Interviewer: The target is a MarR family winged helix-turn-helix transcriptional regulator from Alphaproteobacteria: MNDPSSRDAETASLLRQAVGTLSRRLRQAGKSQGDPQEGPVSLAGLSVLARLHRGGARTPSALAIEEHMQPQSLTRVLAALEEKGFISRSADPADRRQVLVRLTEDGTALLREEARRRDEWLRSALATLSPTERDLLRLAAGLMLDLDARTG

The starting nanobody, numbered sequentially along its chain, is: QVQLAESGGGLVQAGGSLRLSCAASGRTLTTYLQGWFRQAPGKERDFVAGILGDGGITYYADSVKGRFTITRDNYKNTLYLQMDSLKPEDTAVYYCKGAFYDSDVGLVYQVWGQGTLVTVSS

Computed backbone of the complex, before any changes:
Amino acid sequence: MNDPSSRDAETASLLRQAVGTLSRRLRQAGKSQGDPQEGPVSLAGLSVLARLHRGGARTPSALAIEEHMQPQSLTRVLAALEEKGFISRSADPADRRQVLVRLTEDGTALLREEARRRDEWLRSALATLSPTERDLLRLAAGLMLDLDARTG
Amino acid sequence: QVQLAESGGGLVQAGGSLRLSCAASGRTLTTYLQGWFRQAPGKERDFVAGILGDGGITYYADSVKGRFTITRDNYKNTLYLQMDSLKPEDTAVYYCKGAFYDSDVGLVYQVWGQGTLVTVSS
């Protein structure tokens, strides 16, 4: 006889460990693809670029809140991204004291390439699985994306 | 950009039925999952129903099982919620949500609709 509360605790532990293990392996795979250093931008930089792609132009203060970053850390990240041409800045028409940060075409191209590199190992690993196993993982990933929305 | 627009809300008496629709528009992106959530006045947003994969796997909150049915029309790119045997407790703003894949940049976006009000009178 299985106690539902005990099974939920076991499932939570398994999910936490599985997510952690895959996350480390995906980061490792990116490094071993002939890029032993970090890529052209930091992980924080990639997160900022992805947010700009999804949601459009933003003020630095909005980005700091959304990314849970100290303002000085974000300033350094934005400076690096702008120096490499991945973002641009313009005055905010609604508040002249603020600037809007935008994704450039080069920034979009970087997002595309980094996604390819990080997923390379996982795509090859998926190719070794049966169709049923791939379907199970696809379903699990979908549920994981929806988890925080279910406890509103 | 993908936008979601709900419709079909309204006033209905207890025991009645409504069908909600959620149309996706904007960029053509691959749908990974969609669902319905609801928010009653003064309460947090609660899960109602979801549909995963290629639209073959559905799941429901216990409070709506057997009364609500989630479906998807892939040709119309539209999500539906058939609500039968409605109770006053079902009164809420209903929101649709989707997770969409952008193959251009390899990212998954989560998008919410604006909501549609359902009022169930006793």

All structures and binding changes here come from a model's predictions for each variant, not from measurements.

What does p.Asp104Glu do in the binder's CDR3?

Designer: It is expected to enhance affinity. Asp104 forms a salt bridge and a backbone hydrogen bond with target Arg112. Glutamate, one methylene longer, keeps the hydrogen bond but trades the salt bridge for packing against target Thr108, so reach may matter more than the charge pair. This becomes the working design.

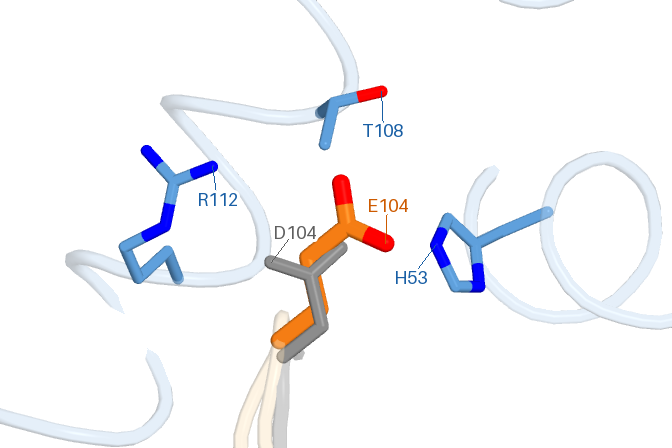
The p.Asp104Glu site, with the old side chain in gray, the new one in orange, and target His53, Thr108 and Arg112 in blue. The close-ups each come from a single predicted structure, whose polar contacts are dashed; the text counts only contacts that most of the models share.

Interviewer: How about p.Leu52Ser in CDR2?

Designer: The modelled interface deteriorates sharply. Binder Leu52 rests against target Leu139, whereas with serine the model cannot place the nanobody reliably. A small polar side chain is probably a poor partner for that hydrophobic surface. Leucine stays.

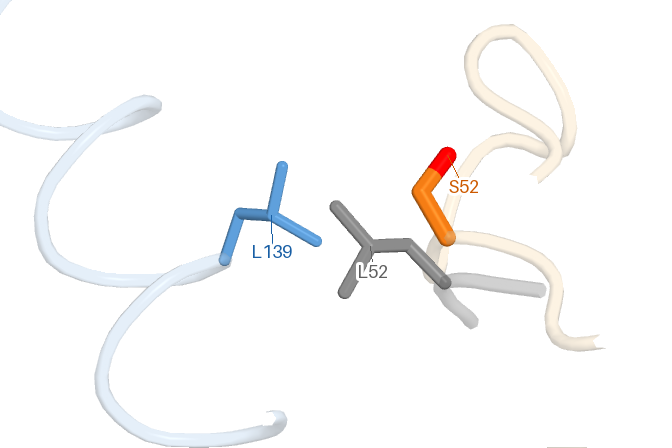
The p.Leu52Ser variant overlaid on the earlier design's pose, beside target Leu139.

Interviewer: And p.Tyr32Arg + p.Tyr109Phe, in CDR1 and CDR3?

Designer: That design is far less likely to bind, by the model. Binder Tyr32 hydrogen-bonds to the backbone of target Arg138 and Gly142 and packs against both, as well as Leu145. Binder Tyr109 hydrogen-bonds to target His53 and leans on Arg54. No dependable binding arrangement emerges for the mutant. Arginine may be repelled by target Arg138, and phenylalanine lacks the hydrogen-bonding hydroxyl, but their effects cannot be separated. Neither is kept.

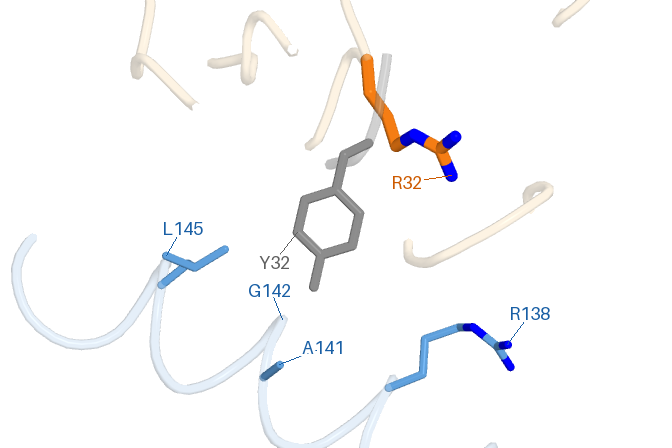
The p.Tyr32Arg site with target Arg138, Ala141, Gly142 and Leu145.

Interviewer: What happens with p.Val105Pro in CDR3?

Designer: It is predicted to destabilize the complex severely. Val105 sits against target His53 and Leu111, and with proline the binder's placement becomes uncertain. Proline restricts the backbone and removes its amide hydrogen, which could distort the loop. The working design keeps valine.

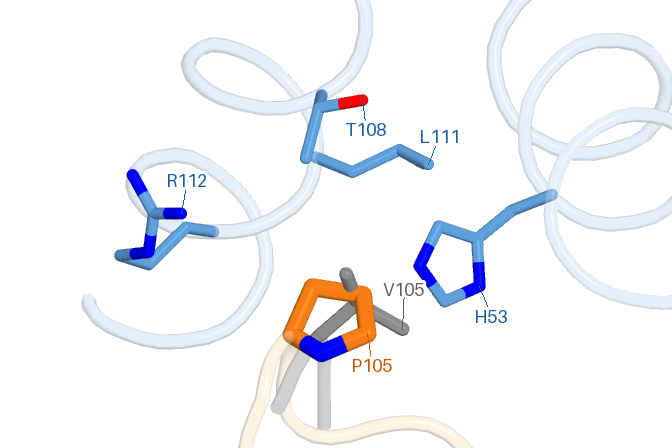
The p.Val105Pro site with target His53, Thr108, Leu111 and Arg112.

Interviewer: What about p.Asp102Asn in the same loop?

Designer: This mutation is expected to reduce affinity. Asp102 hydrogen-bonds to target His53, while asparagine only grazes it. The two side chains are similar in size, so the charged carboxylate is presumably the better acceptor for the histidine. Aspartate remains.

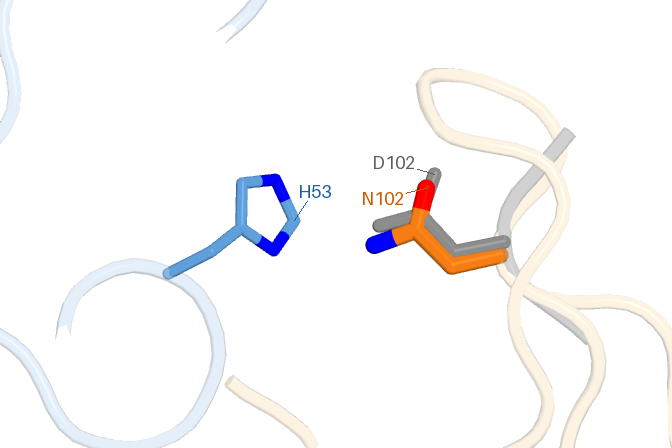
The p.Asp102Asn site beside target His53.

Interviewer: How does p.Leu33Arg fare in CDR1?

Designer: The modelled interface improves. Like leucine, arginine lies against target Gly142, but it also forms a salt bridge with target Asp146. Its hydrocarbon stem appears to preserve the packing while its charged tip reaches the acid one helical turn along. Arg33 joins Glu104 in the working design.

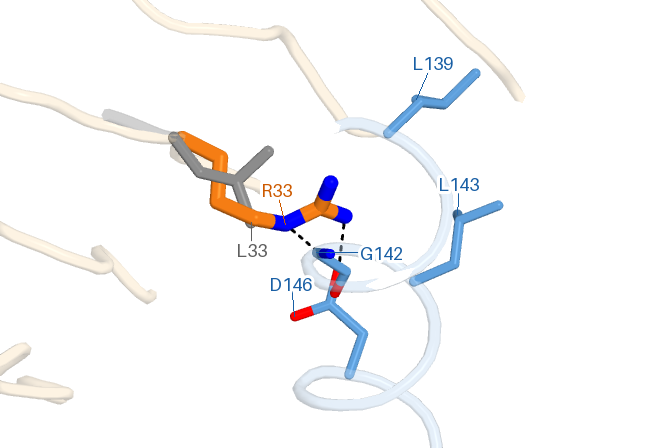
The p.Leu33Arg site with target Leu139, Gly142, Leu143 and Asp146.

Interviewer: What comes of p.Leu107Ile + p.Tyr109Ala, both in CDR3?

Designer: Together they are predicted to destabilize the complex. Binder residue 107 switches its packing from target Ala50 to Leu111, and Ala109 still touches target Arg54, as tyrosine does. Isoleucine's branching near the backbone might fit less well, or alanine might cover too little surface. The pair leaves that open, and both are dropped.

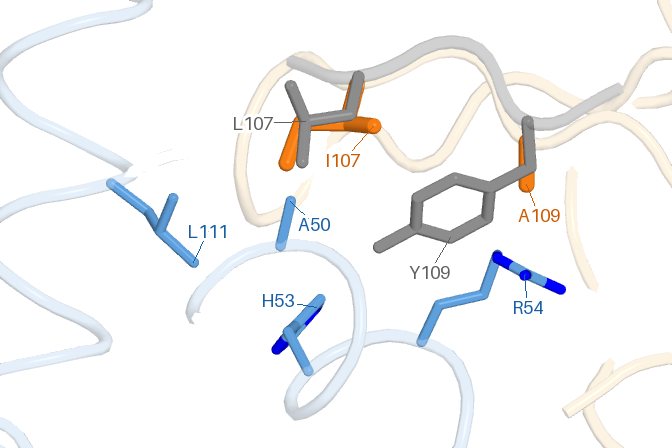
The p.Leu107Ile + p.Tyr109Ala sites with target Ala50, His53, Arg54 and Leu111.

Interviewer: And p.Tyr32His + p.Leu52Phe, in CDR1 and CDR2?

Designer: Predicted affinity is essentially unchanged. His32 keeps contact with target Arg138 but loses tyrosine's hydrogen bonds and its packing against target Gly142. Binder Leu52 now only brushes target Leu139, whereas phenylalanine engages both Leu139 and Leu143. Binder Tyr109 also gains contact with target His53. Gains and losses may cancel, and the working design stays as it is.

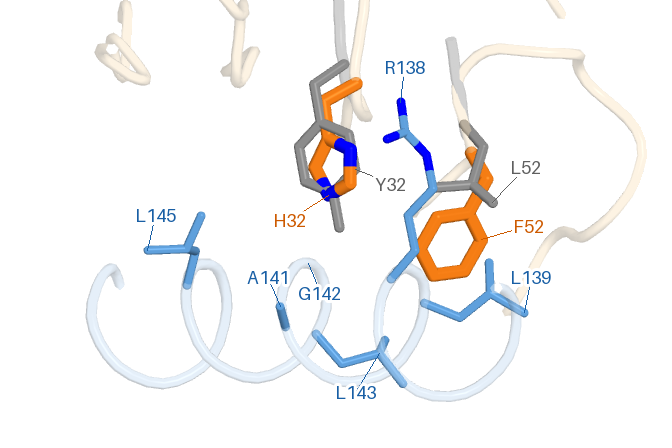
The p.Tyr32His + p.Leu52Phe sites with target residues including Arg138, Leu139, Gly142 and Leu143.

Interviewer: What about p.Tyr32Leu + p.Ala99Ile, in CDR1 and CDR3?

Designer: This design is more likely to bind, by the model. Ala99 has no consistent partner, but the larger isoleucine reaches target Leu145. Meanwhile Leu32 gives up tyrosine's hydrogen bonds and packing, only skimming target Arg138, and binder Tyr59 loses contact with target Leu143. The new hydrophobic contact plausibly outweighs those losses, although neither mutation can be credited alone. Both are carried forward.

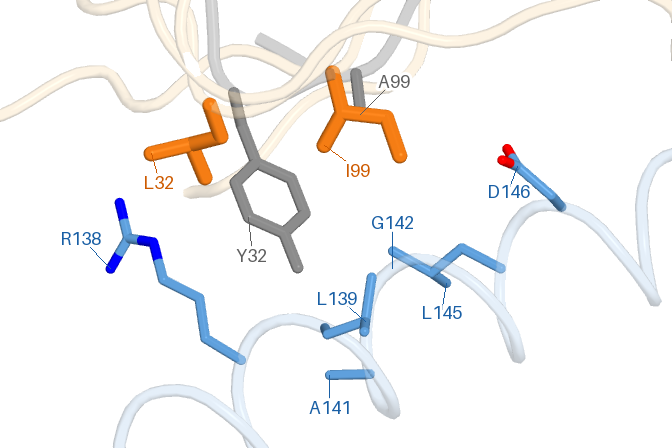
The p.Tyr32Leu + p.Ala99Ile sites with target residues including Arg138, Gly142 and Leu145.

Interviewer: What is the effect of p.Arg27Gln in CDR1?

Designer: The modelled interface holds about level. Arg27 hydrogen-bonds to target His53, and glutamine makes no lasting contact, while binder Leu107 picks up packing against target Ala50. Either that bond contributes little or the packing compensates. Arg27 is retained.

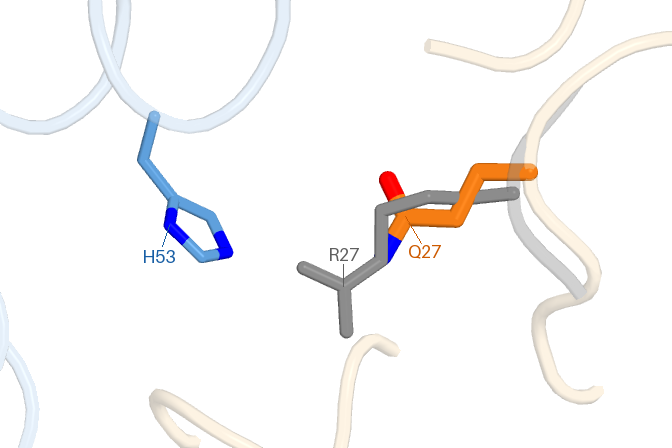
The p.Arg27Gln site beside target His53.

Interviewer: How does the design with p.Lys97Asn + p.Tyr109Asp in CDR3 compare?

Designer: The pair is expected to reduce affinity. Lys97 forms a salt bridge with target Asp146, hydrogen-bonds to the backbone of target Leu145 and lies against target Ala149. Asparagine loses all of this, and binder Gln110 also parts from target Leu145. Asp109 keeps the packing against target Arg54 and adds a salt bridge to it, while binder Asp102 and Leu107 gain packing with target His53 and Ala50, respectively. Losing the lysine seems the likelier cause, but it is not isolated. Neither mutation is adopted.

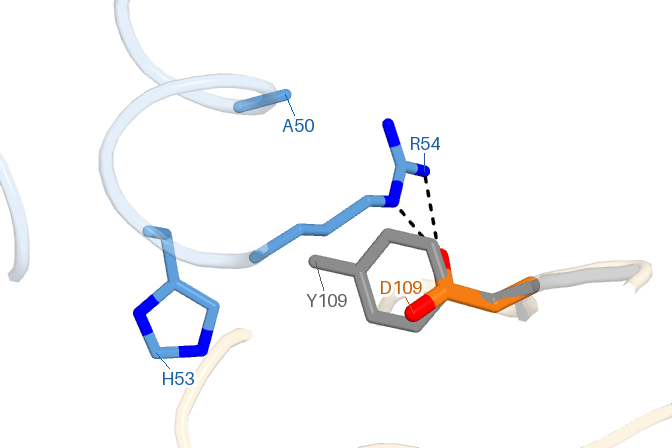
The p.Tyr109Asp site with target Ala50, His53 and Arg54.

Interviewer: And p.Tyr109Thr on its own?

Designer: By the model, it is about as likely to bind as the working design. Threonine meets target Arg54 just as tyrosine does, suggesting that this contact does not need an aromatic ring. With no clear gain, Tyr109 stays.

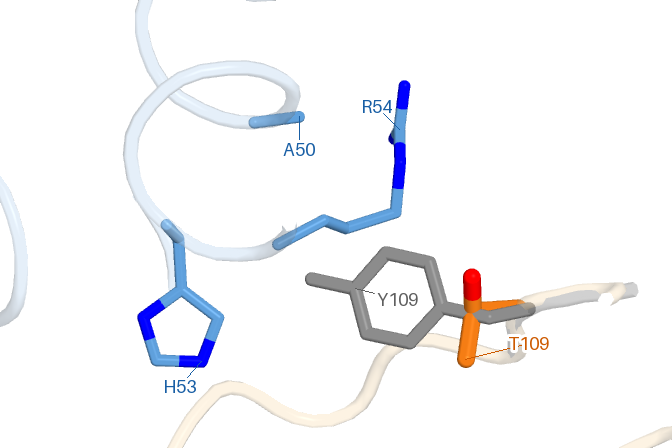
The p.Tyr109Thr site with target Ala50, His53 and Arg54.

Interviewer: What does p.Ile99Pro do in CDR3?

Designer: It is predicted to destabilize the complex greatly. The contact with target Leu145 disappears and the nanobody shifts. Binder Arg27 loses its hydrogen bond to target His53, binder Arg33 moves its packing from target Gly142 to Asp146, and binder Phe37 comes away from that aspartate. A new salt bridge between binder Glu104 and target Arg112 does not make up for it. Such widespread changes suggest that proline disturbs the backbone at the base of the loop. Ile99 is kept.

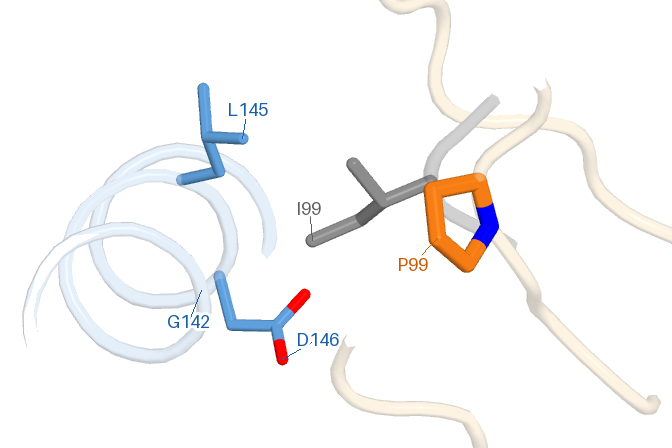
The p.Ile99Pro site with target Gly142, Leu145 and Asp146.

Interviewer: How about p.Val105Leu?

Designer: The modelled interface deteriorates. Leucine still touches target His53, but contacts Arg112 in place of Leu111. Binder Arg27 and Asp102 lose their hydrogen bonds to target His53, and binder Glu104 leaves target Thr108, though binder Arg45 gains a backbone hydrogen bond to target Thr151. The longer side chain probably crowds a spot that valine fits, so valine remains.

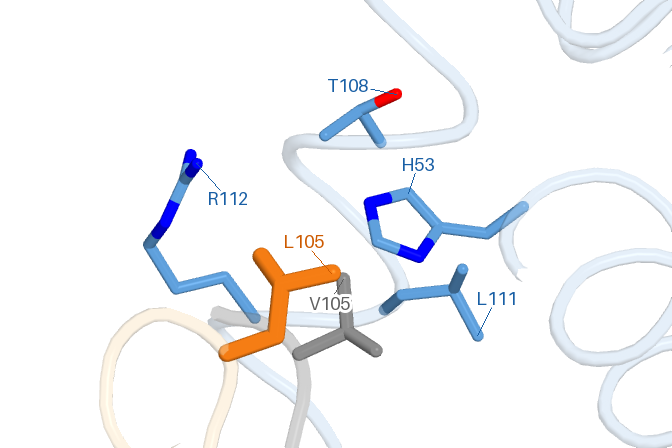
The p.Val105Leu site with target His53, Thr108, Leu111 and Arg112.

Interviewer: And p.Glu104Arg?

Designer: That design is less likely to bind, by the model. The backbone hydrogen bond to target Arg112 survives, but the packing against target Thr108 goes, as does the bond from binder Arg27 to target His53. Length alone seems insufficient, and a positive charge beside target Arg112 may be unfavorable. The working design keeps Glu104.

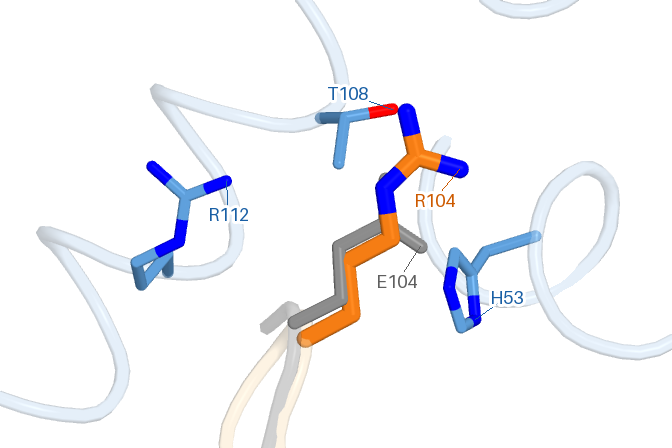
The p.Glu104Arg site with target His53, Thr108 and Arg112.

Interviewer: Which design comes out best overall?

Designer: The one carrying p.Tyr32Leu + p.Leu33Arg + p.Ala99Ile + p.Asp104Glu: QVQLAESGGGLVQAGGSLRLSCAASGRTLTTLRQGWFRQAPGKERDFVAGILGDGGITYYADSVKGRFTITRDNYKNTLYLQMDSLKPEDTAVYYCKGIFYDSEVGLVYQVWGQGTLVTVSS

By the model, it is far more likely to bind than the starting nanobody, though confidence in its predicted interface is only moderate.

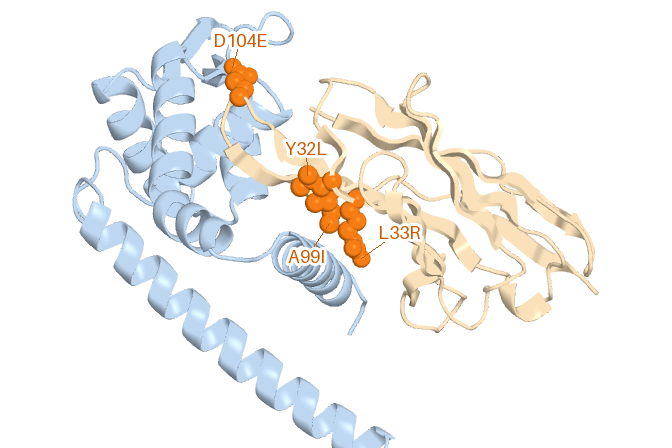
The whole final complex, with the target in pale blue, the binder in pale orange and the side chains that differ from the start as orange spheres.

Interviewer: What does this target want from a binder?

Designer: The predictions favor covering two patches. Along the target's C-terminal helix, they favor long, positive side chains at binder positions 33 and 97, both paired with target Asp146. Hydrophobic side chains suit the target's nearby leucines: binder Ile99, introduced together with Leu32, meets Leu145, and binder position 52 faces Leu139. The nanobody's framework extends this patch, with Phe37 against target Asp146, Trp112 against target Ala149 and Asp46 paired with target Arg150, although no mutation tests these contacts.

At the other patch, the predictions favor a closely fitted CDR3: Asp102 to hydrogen-bond with target His53, Glu104 to reach target Thr108 beside Arg112, and a compact Val105 against target His53 and Leu111. Binder positions 27 and 109 look more forgiving, accepting glutamine and threonine, respectively.

In the binder, the predictions argue against proline at 99 or 105, serine at 52, leucine at 105, asparagine at 102 and arginine at 104. Arginine at 32 and asparagine at 97 are also suspect, but only from paired mutations. An added salt bridge appears to help when the surrounding packing and hydrogen bonds are preserved.